# Tuning a minibinder against YjhB

The target is ADP-ribose pyrophosphatase YjhB, a NUDIX family protein from Crossiella.

Target sequence: MPEAQDQRVRCVGAVVFDPIGRILLIRRGQPPAAGSWSIPGGRVEPGEDDHRAVIRELSEETGLTGAIDRWIGSVERPSLTGVYVIHDYSVRANAGLIRAGDDASAVAWIDGVIFDALHSAGSLSPGLAEALAGWGALPAGARAGTTPD

Starting binder sequence: SNNMTEEEWEKEIKRIYNFLKGSKKITKEEFKEVLDRIIILRQASRKHSRRISHLLRMLRKFL

This is the structural model for those sequences.
């Protein structure tokens, strides 16, 4: 039985903008892809729905609280035993200081210039810029992921 | 975290500046690390935006 492609792991992500259009990113501190920048997020835990998972992950990784605005979209990523199905939500974060959680090495509000530099350097999680671009959810002024040159 | 003192901030920005100023070429890995450090410095203090912009311009010359 080919078990490797049967498992679907539900994950969530939080797309958070500040009032001037910067996006909240964390720098991963743990494998896989330690050192890559991504939106806050992680696995949905047993007994948890997406909304609770998004808010929990946001708090754990960045220290912010907030409320779900809406579902934006989903992507699938391969895992060793199947696929991660990642549901991303727009979140209206409350004002507050951000701090990296134990599993993140950094957290920052990222403007479009820096977002594009991260993309060019290969420092964003694979596919992130393209997904955000397709959803109209890039930080203000960013061009990463929108088209071929 | 972003709880860097002014003294630590100043040491870090000078270290990055001297590295970039003294380099003819940098590796892709060095480029990524310097970019990450600049992001962390900008997040830690908003007082020094022109110095951060200058470092970013210096870094981009290596693209």
């Amino acid at each position: 039985m080919p078990e490797a492609q049967d498992q679907r792991v539900r994950c969530v992500g939080a797309v958070v903008f500040d009032p001037i259009g910067r996006i909240l990113l964390i720098r991963r501190g743990q494998p896989p892809a330690a050192g890559s920048w991504s939106i806050p997020g992680g696995r949905v835990e047993p007994g948890e729905d997406d909304h609770r998972a998004v808010i929990r992950e946001l708090s754990e990784e960045t220290g912010l609280t907030g409320a779900i605005d809406r579902w934006i979209g989903s992507v699938e990523r391969p895992s060793l035993t199947g696929v991660y199905v990642i549901h991303d939500y727009s979140v209206r974060a409350n004002a507050g200081l951000i701090r990296a959680g134990d599993d993140a090495s950094a957290v920052a509000w990222i403007d479009g210039v820096i977002f594009d530099a991260l993309h060019s350097a290969g420092s964003l999680s694979p596919g992130l810029a393209e997904a955000l671009a397709g959803w109209g959810a890039l930080p203000a002024g960013a061009r990463a992921g929108t088209t071929p040159d | 975290s972003n709880n860097m003192t002014e003294e630590e901030w100043e040491k870090e920005i000078k270290r990055i500046y001297n590295f970039l100023k003294g380099s003819k070429k940098i590796t892709k890995e060095e480029f990524k690390e310097v970019l990450d450090r600049i992001i962390i410095l900008r997040q830690a203090s908003r007082k020094h935006s022109r110095r951060i912009s200058h470092l970013l311009r210096m870094l981009r010359k290596f693209l």

All structures and effects described here are computational predictions, and none has been confirmed by experiment.

## 1. What does p.Asp36Met/p.Leu56Val do?

The binder's Asp36 forms a salt bridge with target Arg27 and a hydrogen bond to target Trp37, while its Leu56 rests against target Ile114. The mutant leaves predicted binding about the same, so the parent sequence stays.

Met36 lies against Trp37 without either polar bond, and Val56 shifts to target Val113. Some packing elsewhere is lost, but binder Arg60 reaches target Ala117 and Ser120, so gains may offset losses.

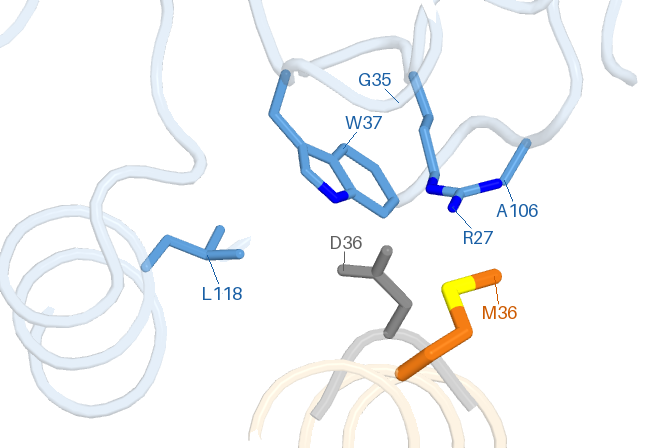
The p.Asp36Met site, with the old side chain gray, the new one orange, and target residues including Arg27 and Trp37 blue. Throughout, dashed lines are the polar contacts of just the one model drawn; the description keeps to bonds found in a majority of the models.

## 2. How does p.Asn2Ile/p.Gln43Asn fare?

Binder Asn2 only grazes target Ile98. Binder Gln43 sits against target Ile98 and Ala108 and hydrogen-bonds to the backbone of Trp109. Predicted binding hardly moves, and neither mutation is kept.

Ile2 makes no lasting contact, while the shorter Asn43 still meets Ala108 and bonds to the target backbone at Val107. One backbone hydrogen bond plausibly substitutes for another.

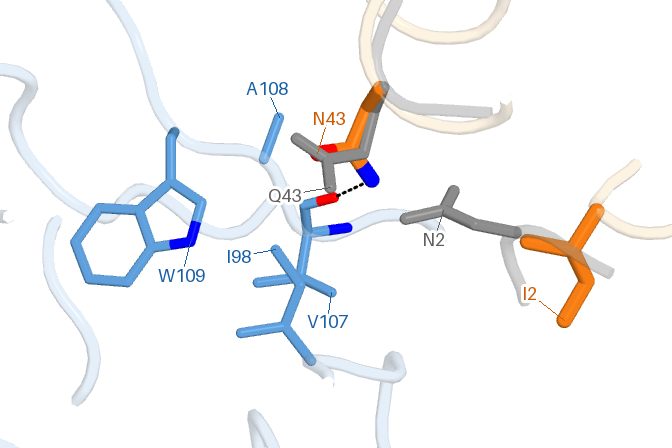
The p.Asn2Ile/p.Gln43Asn mutations with target Ile98, Val107, Ala108 and Trp109.

## 3. What happens with p.Lys32Arg?

Lys32, on the binder's second helix, touches target Ala121. The swap is predicted to be roughly neutral and is set aside. Arg32 keeps the contact and adds a hydrogen bond to the Ala121 backbone, which may be worth little in competition with water.

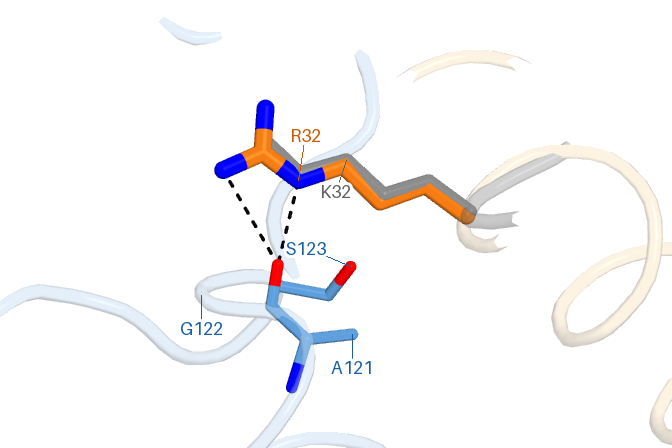
The p.Lys32Arg site beside target Ala121, Gly122 and Ser123.

## 4. What comes of p.Leu35Val/p.Leu56Ile?

Binder Leu35 nestles against target Ala117 and Leu118, and Leu56, on the third helix, meets target Ile114. The pair is predicted to weaken binding.

No reliable bound arrangement emerges. Both new side chains branch close to the backbone and may fit the target helix less well, though neither can be blamed alone.

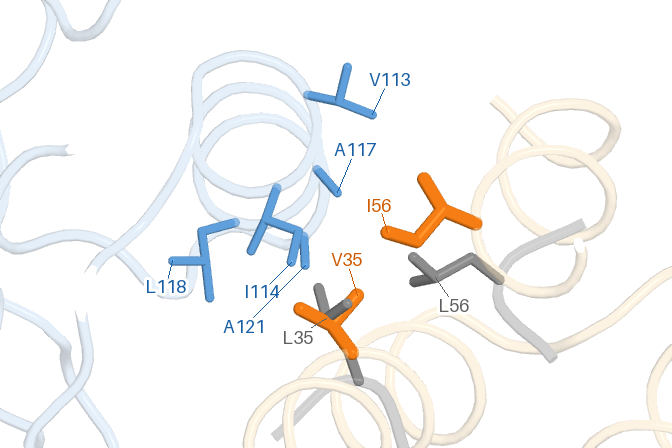
The p.Leu35Val/p.Leu56Ile mutations with target Ile114, Ala117 and Leu118.

## 5. How does p.Ile39Glu affect binding?

Binder Ile39 contacts a hydrophobic patch formed by target Trp37, Ile110, Ile114 and Leu118. Glutamate here is predicted to weaken binding, and the binder cannot be placed with confidence. Burying a charge among these nonpolar side chains is probably costly.

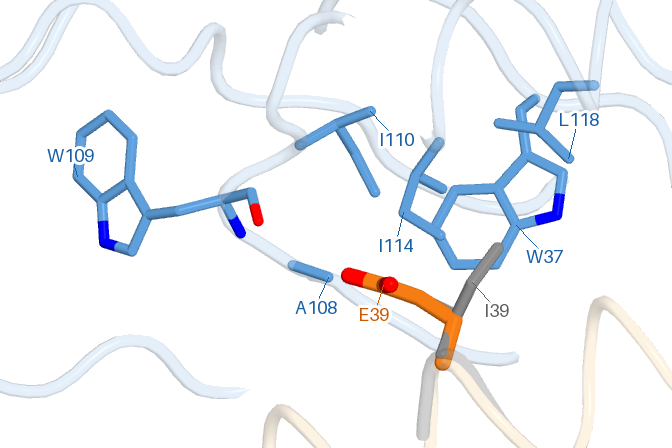
The p.Ile39Glu mutant laid onto the parent's pose, near target Trp37, Ile110, Ile114 and Leu118.

## 6. What does p.Gln43Leu change?

Binder Gln43 offers its amide to the target backbone at Trp109. Leucine is predicted to weaken binding, leaving the complex's geometry uncertain. Unlike glutamine or asparagine, its side chain cannot hydrogen-bond to the target strand, which may explain the loss.

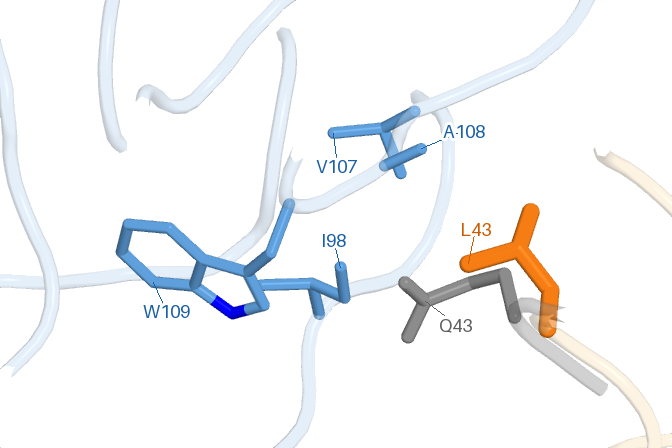
The p.Gln43Leu site with target Ile98, Ala108 and Trp109.

## 7. What about p.Leu35Tyr?

This time binder Leu35, which faces target Ala117 and Leu118, changes alone. The mutation is predicted to weaken binding and yields no trustworthy pose. Tyrosine's ring may be too bulky for the space between the helices.

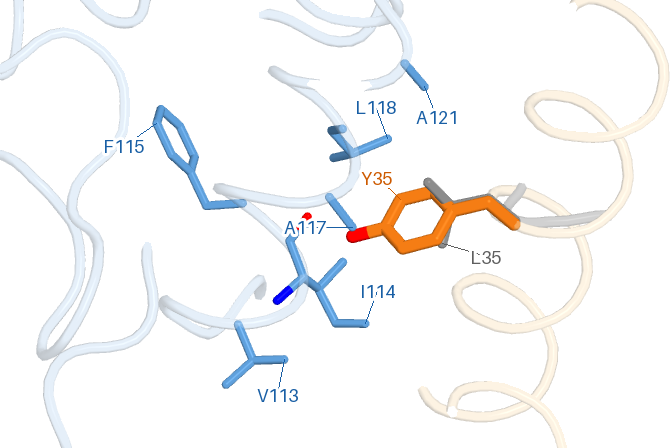
The p.Leu35Tyr mutant overlaid on the parent's pose, with target Ala117 and Leu118.

## 8. How does p.Glu30Gln play out?

Glu30 lies on the binder's second helix without a stable target contact. The mutation is predicted to strengthen binding greatly, and this mutant becomes the parent sequence.

Gln30 makes no stable contact either, so contacts do not explain the gain. Removing a negative charge might suit a target that is acidic overall.

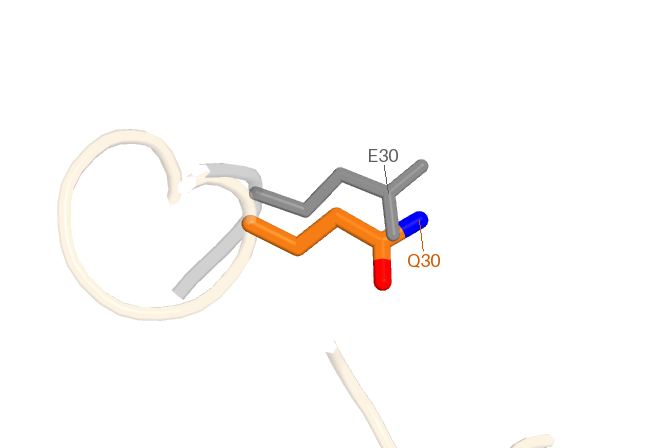
The p.Glu30Gln site, with no target residue close enough to draw.

## 9. What follows from p.Arg60Leu?

Arg60, on the binder's third helix, just brushes target Val113. Leucine is predicted to strengthen binding by a wide margin and joins the parent sequence.

Leu60 only skims target Val113 and Ala117. A nonpolar side chain may suit that surface better, though such light contact hardly accounts for so large a gain.

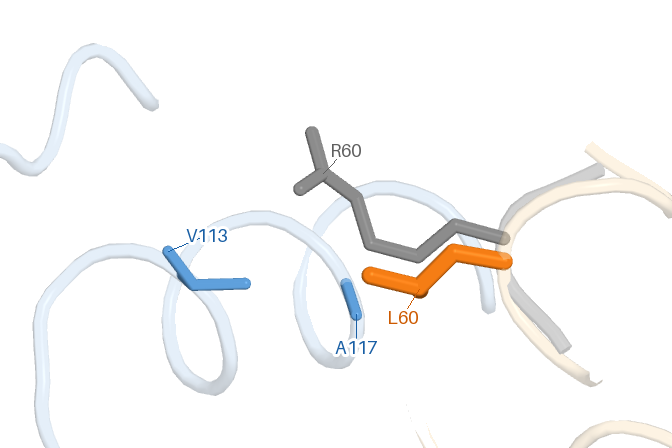
The p.Arg60Leu site beside target Val113 and Ala117.

## 10. What is the effect of p.Ile39Val?

Binder Ile39 spans target Trp37, Ile110, Ile114 and Leu118. Trimming it by one carbon is predicted to weaken binding. Val39 retains Trp37 and Ile114 but loses Ile110 and Leu118, suggesting that a less filled patch carries a cost in this parent sequence.

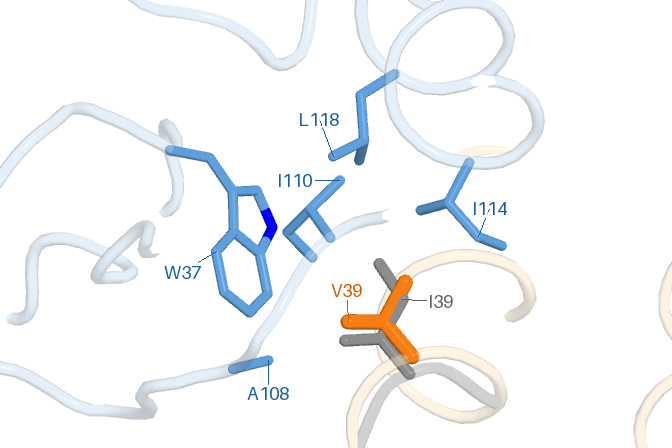
The p.Ile39Val site with target Trp37, Ile110, Ile114 and Leu118.

## 11. How does p.Gln43Ile compare?

Binder Gln43 still touches target Ile98 and Ala108 and bonds to the Trp109 backbone. Isoleucine is predicted to weaken binding sharply.

Ile43 keeps only Ala108. Binder Ile39 also loses target Ile110, and binder Ile40 loses target Ala106. As with leucine, the missing amide probably matters, and the branched shape may unsettle its neighbours.

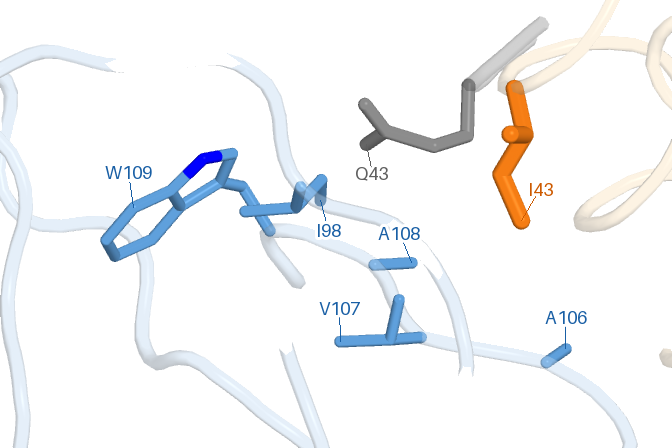
The p.Gln43Ile site with target Ile98, Ala106, Ala108 and Trp109.

## 12. What does p.Trp9Ile/p.Arg42Lys bring?

Trp9, on the binder's first helix, has no persistent target contact. Binder Arg42 forms a salt bridge with target Asp111 and leans on Ile114. Together the mutations are predicted to strengthen binding, and both enter the parent sequence.

Ile9 stays out of steady contact, while Lys42 keeps Ile114 but lacks the salt bridge. These contacts do not explain the gain, and neither mutation can take sole credit.

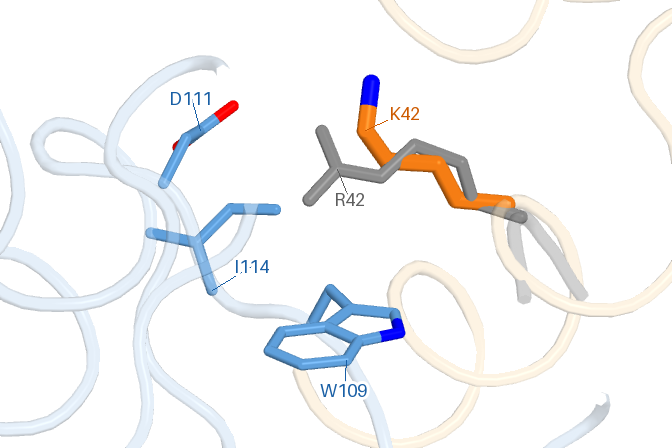
The p.Arg42Lys site with target Trp109, Asp111 and Ile114.

## 13. Where does p.Leu56Met lead?

Binder Leu56 rests on target Ile114. Methionine is predicted to weaken binding, although it touches the same residue and binder Lys42 gains a salt bridge with target Asp111. The contacts offer no clear cause, but a more flexible side chain may cost more to hold in place.

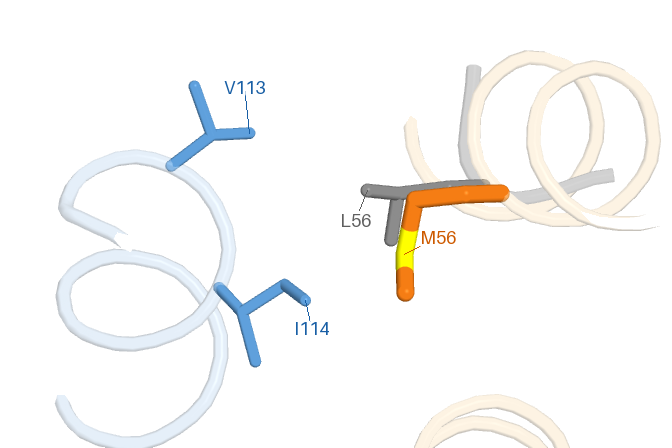
The p.Leu56Met site beside target Val113 and Ile114.

## 14. How does p.Lys28Phe/p.Asp36Tyr behave?

Binder Lys28 touches target Ala121, and binder Asp36 bonds to target Arg27 and Trp37. This combination is predicted to weaken binding severely.

Phe28 keeps Ala121, while Tyr36 lies against Arg27 and Trp37 without the polar bonds. Binder Gln43 moves its hydrogen bond from target Trp109 to Val107, and binder Lys42 pairs with target Asp111. The tyrosine ring may nudge the helix, but the mutations' effects cannot be separated.

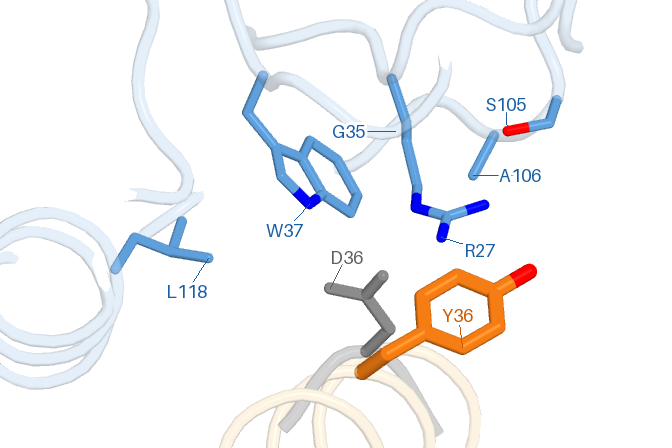
The p.Asp36Tyr site with target Arg27, Trp37 and Ala106.

## 15. What does p.Ile39Val do in the current parent sequence?

Binder Ile39 covers the same hydrophobic patch, now in a binder carrying Ile9 and Lys42. Predicted binding is essentially unchanged, and isoleucine stays. Val39 again loses target Ile110 and Leu118, so contacts do not explain the different outcome. The cost may depend on the surrounding sequence.

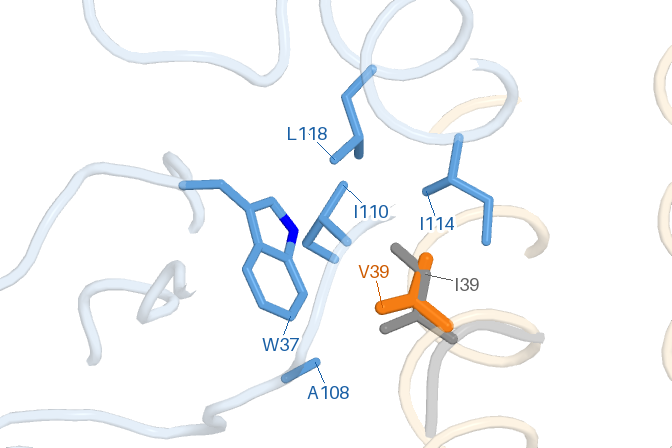
The p.Ile39Val mutation among target Trp37, Ile110, Ile114 and Leu118.

## 16. What results from p.Asp36His?

Binder Asp36 pairs its charge with target Arg27 and hydrogen-bonds to Trp37. Histidine is predicted to weaken binding.

His36 hydrogen-bonds to Arg27, but the salt bridge and Trp37 bond disappear, as does binder Gln43's bond to target Trp109. Since flexible methionine is tolerated in the first mutant, an awkwardly fitting ring seems a likelier cause than lost charge alone.

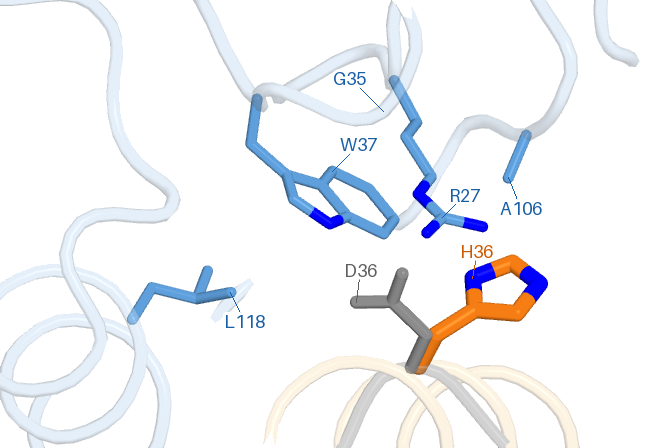
The p.Asp36His site with target Arg27, Gly35 and Trp37.

## What does this target want from a binder?

The best design carries p.Trp9Ile/p.Glu30Gln/p.Arg42Lys/p.Arg60Leu. Its interface is modelled with confidence, and its predicted binding is far stronger than the starting binder's.

Final sequence: SNNMTEEEIEKEIKRIYNFLKGSKKITKEQFKEVLDRIIILKQASRKHSRRISHLLRMLLKFL

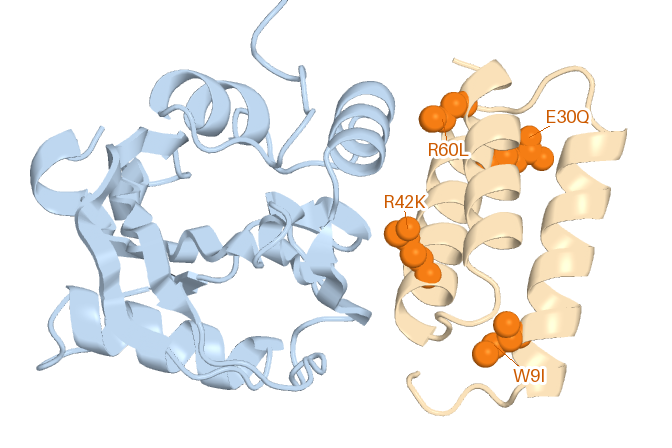
The final complex, with the target pale blue, the binder pale orange and side chains that differ from the start as orange spheres.

The predictions favor a binder whose second helix carries the interface. It presents medium-sized aliphatic side chains: Leu35 against target Ala117 and Leu118, and Ile39 against target Trp37, Ile110, Ile114 and Leu118. Beside them, an amide at binder position 43 bonds to the target strand's backbone, and binder Asp36 engages target Arg27 and Trp37. Binder Lys28, Phe31 and Lys32 gather around target Ala121, while binder Lys42 and Leu56 cover target Ile114.

The predictions disfavor glutamate at binder position 39, tyrosine at 35, rings at 36, leucine or isoleucine at 43, and methionine at 56. Valine at 39 is neutral at best. The largest predicted gains come from uncharged Gln30 and Leu60, which make little or no target contact, so the favored approach is to preserve the central contacts and explore the positions around them.